# Designing an antibody against a heavy-metal-associated domain

Our target is a heavy-metal-associated domain-containing protein from Eubacteriales.

Target sequence: MQKKFKIEVDCANCAAKIETAIKALPGVKNASVSFMAQKLLLEADDDKFDAVLKDAVKTAKKVEPDFEIEL

Starting antibody Fv, with heavy (H:) and light (L:) chains each numbered sequentially and target residues left unprefixed: VH: QVQLVQSGGGLVQPGGSLRVSCAASGFTFSDYTMDWVRQAPGKGFEWVGRSRKERSNYTTEYAASVRGRFTISRHTSEDLLYLELNTVKTEDTAVYFCARLSRMKSPSGNVSFALDIWGQGTMVTVSS VL: DIQMTQSPSSVSASVGDRVIITCRASQGIKTLLAWYQQKPGRAPRLLIYDASTLQSGVPSRFSGRGSGTEFTLTINSLQPEDFATYYCQQSYDRPMTFGGGTKVEIK

In silico complex, binder last:
Amino acid sequence: MQKKFKIEVDCANCAAKIETAIKALPGVKNASVSFMAQKLLLEADDDKFDAVLKDAVKTAKKVEPDFEIEL
Amino acid sequence: QVQLVQSGGGLVQPGGSLRVSCAASGFTFSDYTMDWVRQAPGKGFEWVGRSRKERSNYTTEYAASVRGRFTISRHTSEDLLYLELNTVKTEDTAVYFCARLSRMKSPSGNVSFALDIWGQGTMVTVSS
Amino acid sequence: DIQMTQSPSSVSASVGDRVIITCRASQGIKTLLAWYQQKPGRAPRLLIYDASTLQSGVPSRFSGRGSGTEFTLTINSLQPEDFATYYCQQSYDRPMTFGGGTKVEIK
């Protein structure tokens, strides 16, 4: 399963750091965090997607406490 | 009719304290991150800090040069932004501007952030 | 911090002249650059965001170009109200930083 989410990050370097951290998580098949598009792309197995998404959001907020996402 | 009107400022001795105020009108104050930017006499601009919008829980961030000495806060029901300058130094002498940080979208679809509305500025002079 | 370097620091020009102002970033900032105009004793005014997009109400004689590390602001056919100091500002990384300014003066 692959989904795109609207996000808010106000620093392009912060978006790059978040992307790197999400890509390193277990169960992530693909991820991107685009500053200019203000979007998170996440791919994971269908039966694990919701759990991987929760881990990705938690990780993003650890890297950048002001990270916002529209679920 | 969107505007930021500043007040406060003046002369303060080194080590002293001062508050600058910024009143917002014509827009939904809680929807915007608000920045403080200063300009020393005859110089360019230095970003001082920000108070983030309500959705970001009004979190604050400070430039290294002022962290631990300056405090940014809001009076949310009155649409007021404050900058409290404490333990001031002569290098804090500047005109202080409040500005609204806006999410801008270009025709290409690119998002960027810019300071689209500025207050008139408030002079703070630190002198013994 | 990303350093922003403007050139020239000042330029003397006449009404009707074409003026070009350069801004260089110490590292790549993509197109995340804004231009501001400031007249003496006044607050800055946003002219351009995302390197080349004019803010609403800004005359079309202003244009911006560039990406990466090198950017220009061009004023075609300078008008009396354009004598001011111009600043670039990057929003790629924290903290946001400004160029040192370019003062456009009457020749």
């Amino acid at each position: 399963m692959q989904k795109k989410f609207k996000i808010e990050v106000d620093c392009a370097n912060c978006a790059a750091k978040i992307e790197t951290a999400i890509k390193a998580l277990p169960g992530v098949k693909n991820a991107s965090v685009s500053f200019m598009a203000q979007k998170l792309l996440l791919e994971a197995d269908d039966d694990k997607f919701d759990a991987v998404l929760k881990d990705a959001v938690k990780t993003a907020k650890k890297v950048e406490p002001d990270f916002e996402i529209e679920l | 009719q969107v505007q930021l009107v500043q007040s406060g400022g003046g002369l303060v001795q080194p080590g002293g304290s001062l508050r600058v105020s910024c009143a917002a009108s014509g827009f939904t104050f809680s929807d915007y991150t608000m920045d403080w930017v200063r300009q020393a006499p005859g110089k360019g601009f230095e970003w001082v800090g920000r108070s983030r919008k309500e959705r970001s829980n009004y979190t604050t961030e400070y430039a290294a040069s002022v962290r631990g000495r300056f405090t940014i806060s809001r009076h949310t029901s009155e649409d007021l932004l404050y900058l409290e300058l404490n333990t001031v130094k002569t290098e804090d002498t500047a005109v202080y501007f409040c500005a609204r940080l806006s999410r801008m979208k270009s025709p290409s679809g690119n998002v960027s952030f810019a300071l689209d509305i500025w207050g008139q500025g408030t002079m703070v002079t630190v002198s013994s | 911090d990303i350093q922003m370097t403007q050139s020239p620091s000042s330029v003397s020009a006449s009404v009707g002249d074409r003026v070009i102002i350069t801004c260089r970033a110490s590292q790549g900032i993509k197109t995340l650059l804004a231009w501001y105009q400031q007249k003496p004793g006044r607050a800055p005014r946003l002219l351009i965001y995302d390197a080349s997009t004019l803010q609403s109400g800004v005359p079309s004689r202003f244009s911006g170009r560039g990406s990466g590390t090198e950017f220009t602001l061009t004023i075609n056919s300078l008008q009396p109200e354009d004598f001011a100091t111009y600043y670039c500002q990057q929003s790629y990384d924290r903290p946001m930083t400004f160029g040192g300014g370019t003062k456009v003066e009457i020749k």

Every structure and outcome we discuss comes from computational prediction, and none is measured.

## Candidate 1

We begin with H:R50K and H:R52I in CDR-H2, and the predicted effect is negative. The lysine keeps the salt bridge to the target's D10 and adds one to D66, while H:K53 picks up E68. Isoleucine still lies against D66 but cannot pair with its charge, and H:T59 loses its hydrogen bond there too. Those losses may outweigh the gains. The starting design remains the current lead.

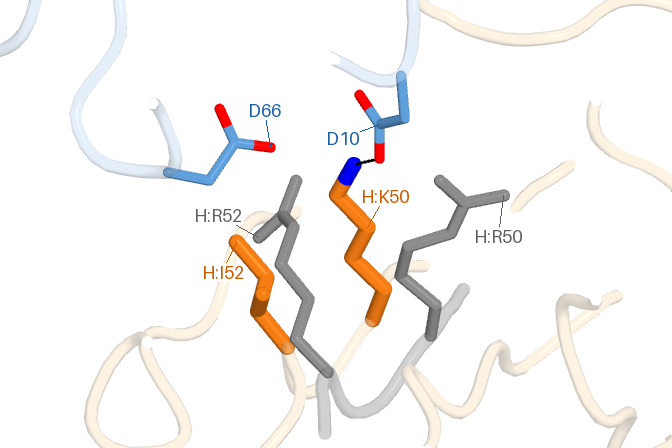
H:R52I and H:R50K beside D10 and D66, with old side chains in gray, new ones in orange and target residues in blue. These views use one predicted model apiece and draw its polar contacts as dashes; the discussion ignores those that don't recur across predictions.

## Candidate 2

Next come H:T59V, L:L32N, L:Y92R and L:D93E, and the candidate ranks worse. The original residues cover a lot of ground: H:T59 hydrogen-bonds to D66, L:L32 rests on F35 and M36, and L:Y92 and L:D93 hold the helix at A12 and N13. The mutant complex cannot be modelled reliably, so we cannot say which contacts survive. We keep none of these mutations.

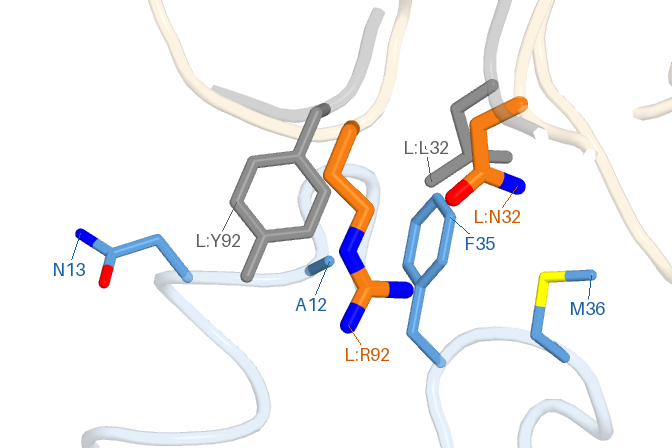
L:Y92R and L:L32N with the target's A12, N13, F35 and M36.

## Candidate 3

With L:K30V in CDR-L1, predicted binding is essentially unchanged. Valine touches M36 just as lysine does, which suggests that this contact needs only some hydrocarbon and no charge. The current lead stays.

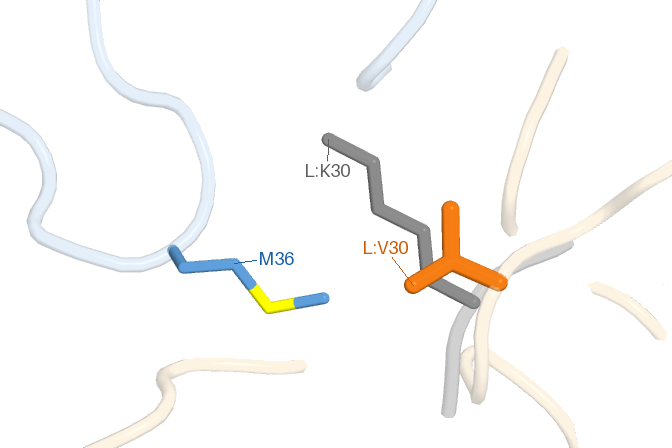
L:K30V next to the target's M36.

## Candidate 4

H:S56V with L:L32M is predicted to impair binding. Valine presses against E68, which serine only grazes. Methionine keeps F35 and M36 and reaches A12, while L:K30 loses touch with M36. So we have added contacts without a benefit, perhaps because valine offers a carboxylate no polar partner, or because methionine fits less snugly than leucine. The pair is dropped.

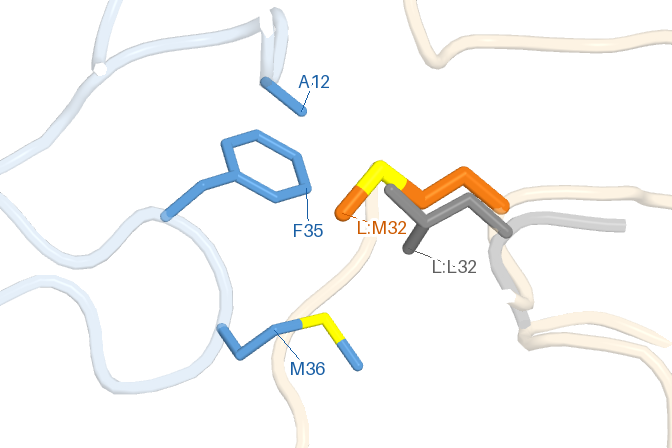
L:L32M among the target's A12, F35 and M36.

## Candidate 5

Now take H:S56H with H:L101F in CDR-H3. This pair is predicted to improve binding. Histidine lies against both D66 and E68, and phenylalanine reaches D10, where leucine has no lasting target contact. H:R55 also gains a salt bridge to E8, although H:T59 loses its hydrogen bond to D66.

Both rings plausibly fill space that the smaller residues leave open, and histidine can offer hydrogen bonds to its acidic neighbours. We cannot divide the credit, and both go into the current lead.

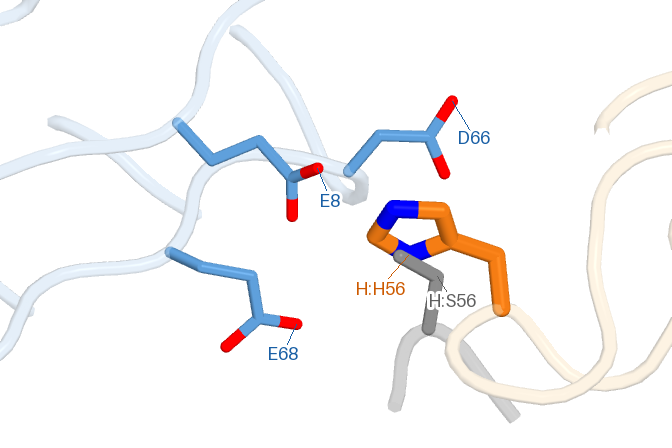
H:S56H with the target's E8, D66 and E68.

## Candidate 6

For H:F113W, in CDR-H3, the predicted effect is positive. Phenylalanine touches D10 and F35; tryptophan keeps both and extends to E8, V9 and Q38. The broader ring seems to cover this surface more completely, enough to offset the loss of the salt bridge between H:R55 and E8. With only one mutation, we can assign the gain to it, and we carry it forward.

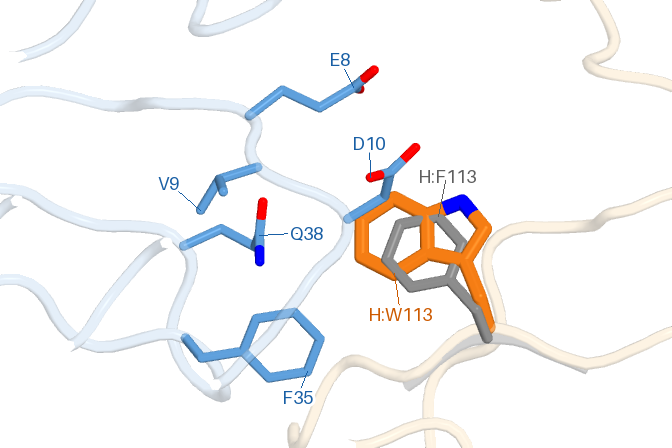
H:F113W against the target's E8, V9, D10, F35 and Q38.

## Candidate 7

Combining H:R52V, H:R103T, L:T31N and L:D50S is predicted to be severely damaging. In the current lead, H:R52 forms a salt bridge with D66 and H:R103 forms one with E8, while the two light-chain residues only brush M36. Removing both arginines is the likeliest cause, but the prediction gives no dependable arrangement of the complex to check. We set this candidate aside.

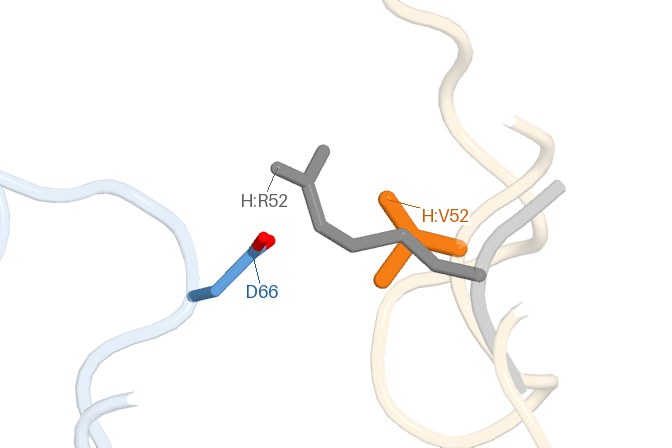
H:R52V near the target's D66.

## Candidate 8

With H:R55K and L:D93Y, predicted binding is sharply reduced. Lysine preserves both the packing and the salt bridge at E68. Over in CDR-L3, tyrosine lies against A12 and N13 but gives up aspartate's hydrogen bond to N13. That points toward a need for a small polar partner at the helix, though lysine may also be a poorer substitute than its contacts imply. Neither mutation is kept.

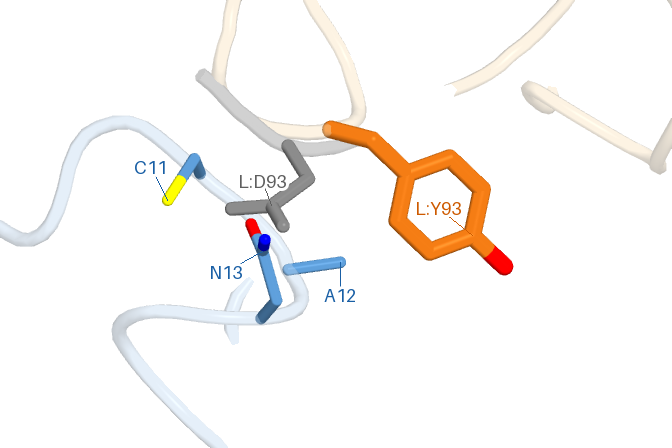
L:D93Y beside the target's C11, A12 and N13.

## Candidate 9

Here H:H56S, H:F101L and H:W113F restore the starting residues, and L:K30L is added. The candidate ranks far worse. In the current lead, H:H56 hydrogen-bonds to the D66 backbone and to E68, and packs against both; serine retains only the bond to E68. H:L101 falls away from D10, and H:F113 covers just D10 and F35.

L:L30 still touches M36, so the reversions probably explain the drop, in agreement with candidates 5 and 6. The current lead keeps its three rings.

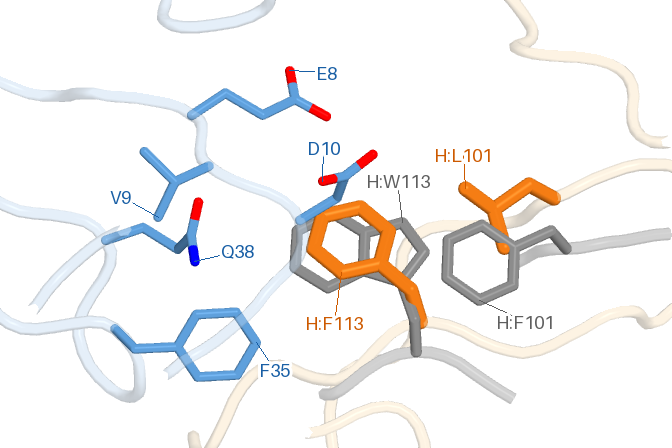
H:W113F and H:F101L with the target's E8, V9, D10, F35 and Q38.

## Candidate 10

L:L32V, on its own, has a negative predicted effect. Valine touches the same F35 and M36 as leucine, so the contact partners alone don't explain it. One carbon shorter and branched nearer the backbone, it may sit less closely against this hydrophobic patch. Leucine stays.

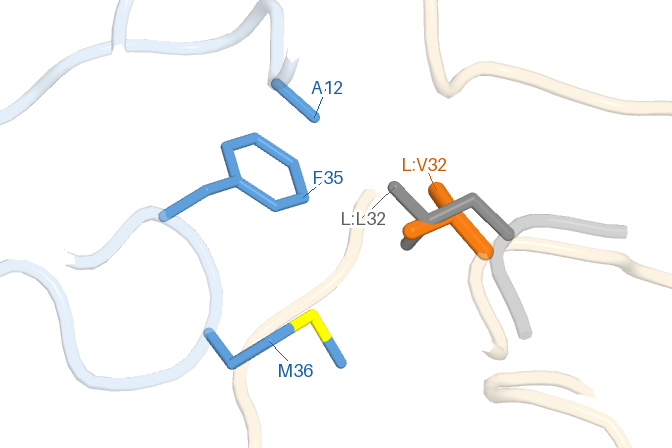
L:L32V facing the target's A12, F35 and M36.

## Candidate 11

The charge reversal L:R94E, in CDR-L3, is predicted to impair binding greatly. Arginine forms salt bridges with both D10 and E64. Glutamate maintains the contact with C11 but loses both bridges and puts a negative charge close to D10. Attraction has presumably turned into repulsion, and we retain the arginine.

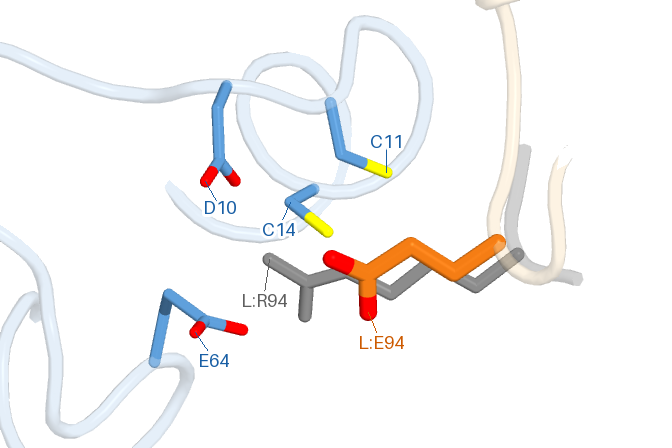
L:R94E with the target's D10, C11, C14 and E64.

## Candidate 12

Back in CDR-H2, H:K53H ranks worse. Lysine's salt bridge to E8 becomes a hydrogen bond from a shorter, mostly neutral side chain. Elsewhere, H:W113 loses E8 and L:K30 loses M36, while H:V111 gains packing against M36. E8 appears to prefer a full positive charge here, so the current lead is unchanged.

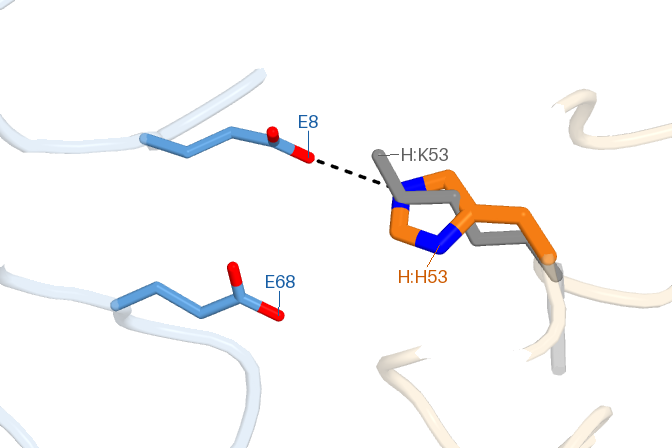
H:K53H near the target's E8 and E68.

## Candidate 13

We now combine H:K53M, H:F101L, H:R103K and H:V111I, and the predicted effect is strongly negative. Methionine makes no lasting target contact and H:K103 only grazes E8, so two salt bridges to E8 disappear. H:R55 pairs with E8 instead of E68, and H:H56 loses its hydrogen bond to E68 as well. H:L101 no longer reaches D10.

Isoleucine keeps valine's backbone hydrogen bond to M36 and its contact with Q38, and adds packing on M36. That is probably too little to make up for the disrupted network around the acids. All four mutations are discarded.

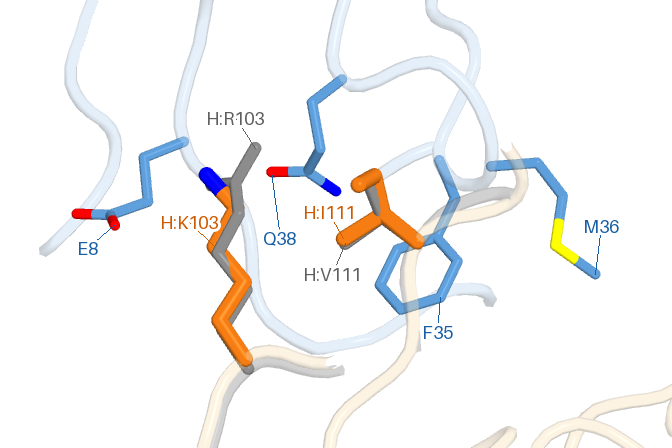
H:V111I and H:R103K with the target's E8, F35, M36 and Q38.

## Candidate 14

The set H:R50N, H:K105E, L:D50E and L:S91G is predicted to be advantageous. By now H:R50 only skims D10, and asparagine makes no consistent contact. H:105 and L:91 have no stable target contact before or after, and L:50 brushes M36 either way. H:R52 loses its packing against D66 but keeps the salt bridge.

The contacts do not explain this gain. Notice that the antibody becomes more negative, so overall positive charge is no simple guide, even against this acidic surface. All four mutations enter the current lead.

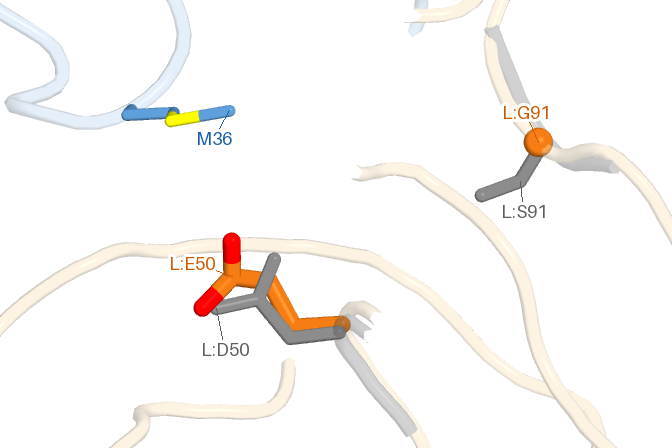
L:D50E and L:S91G with the target's M36.

## Candidate 15

With L:L32K, predicted binding is much reduced. Lysine still touches F35 but loses M36, and a new salt bridge from L:R94 to D66 does not compensate. A charged group is probably a poor match for this nonpolar patch. Since valine also falls short, both shape and hydrophobicity seem to matter here. We keep leucine.

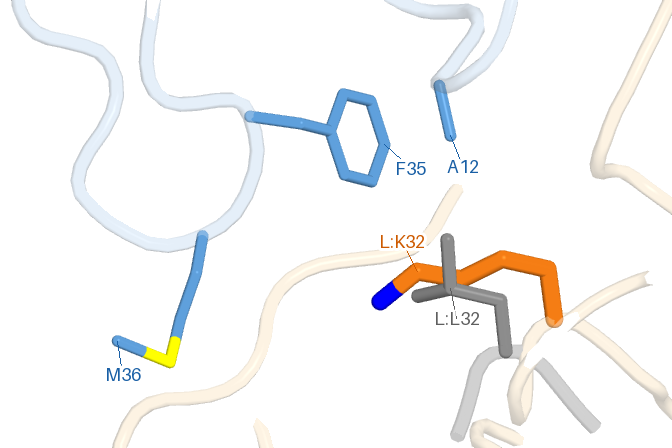
L:L32K beside the target's A12, F35 and M36.

## The final design

The best design overall is candidate 14. It carries H:R50N, H:S56H, H:L101F, H:K105E, H:F113W, L:D50E and L:S91G, ranks far better than the start, and has a confidently predicted interface.

Final sequence: VH: QVQLVQSGGGLVQPGGSLRVSCAASGFTFSDYTMDWVRQAPGKGFEWVGNSRKERHNYTTEYAASVRGRFTISRHTSEDLLYLELNTVKTEDTAVYFCARFSRMESPSGNVSWALDIWGQGTMVTVSS VL: DIQMTQSPSSVSASVGDRVIITCRASQGIKTLLAWYQQKPGRAPRLLIYEASTLQSGVPSRFSGRGSGTEFTLTINSLQPEDFATYYCQQGYDRPMTFGGGTKVEIK

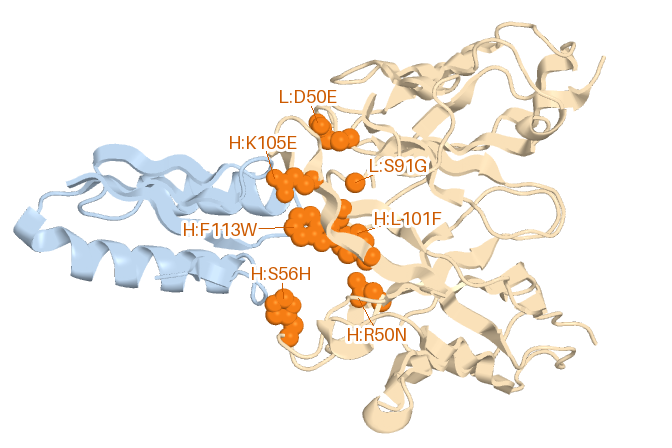
The final complex, with the target in pale blue, the antibody in pale orange and the side chains that differ from the start as orange spheres.

So what does this target want? First, the predictions favor positive charges placed directly at its acids: H:K53 and H:R103 at E8, H:R52 at D66, H:R55 at E68, and L:R94 between D10 and E64. The evidence is clearest for H:K53 and L:R94, each tested alone.

Second, they favor rings with enough reach, above all H:W113, spanning E8, V9, D10, F35 and Q38. As a pair, H:H56 at D66 and E68 and H:F101 at D10 also help.

Third, they favor leucine at L:32 against F35 and M36, whereas nearby L:30 tolerates valine in place of lysine. The modelled interface also retains backbone hydrogen bonds from H:V111 to M36 and from L:Y92 to A12 and N13, along with the small polar L:D93 at N13, though none of these is tested in isolation.

The predictions argue against an acid facing D10, a shorter or charged side chain at L:32, and giving up salt bridges or hydrogen bonds in exchange for packing alone.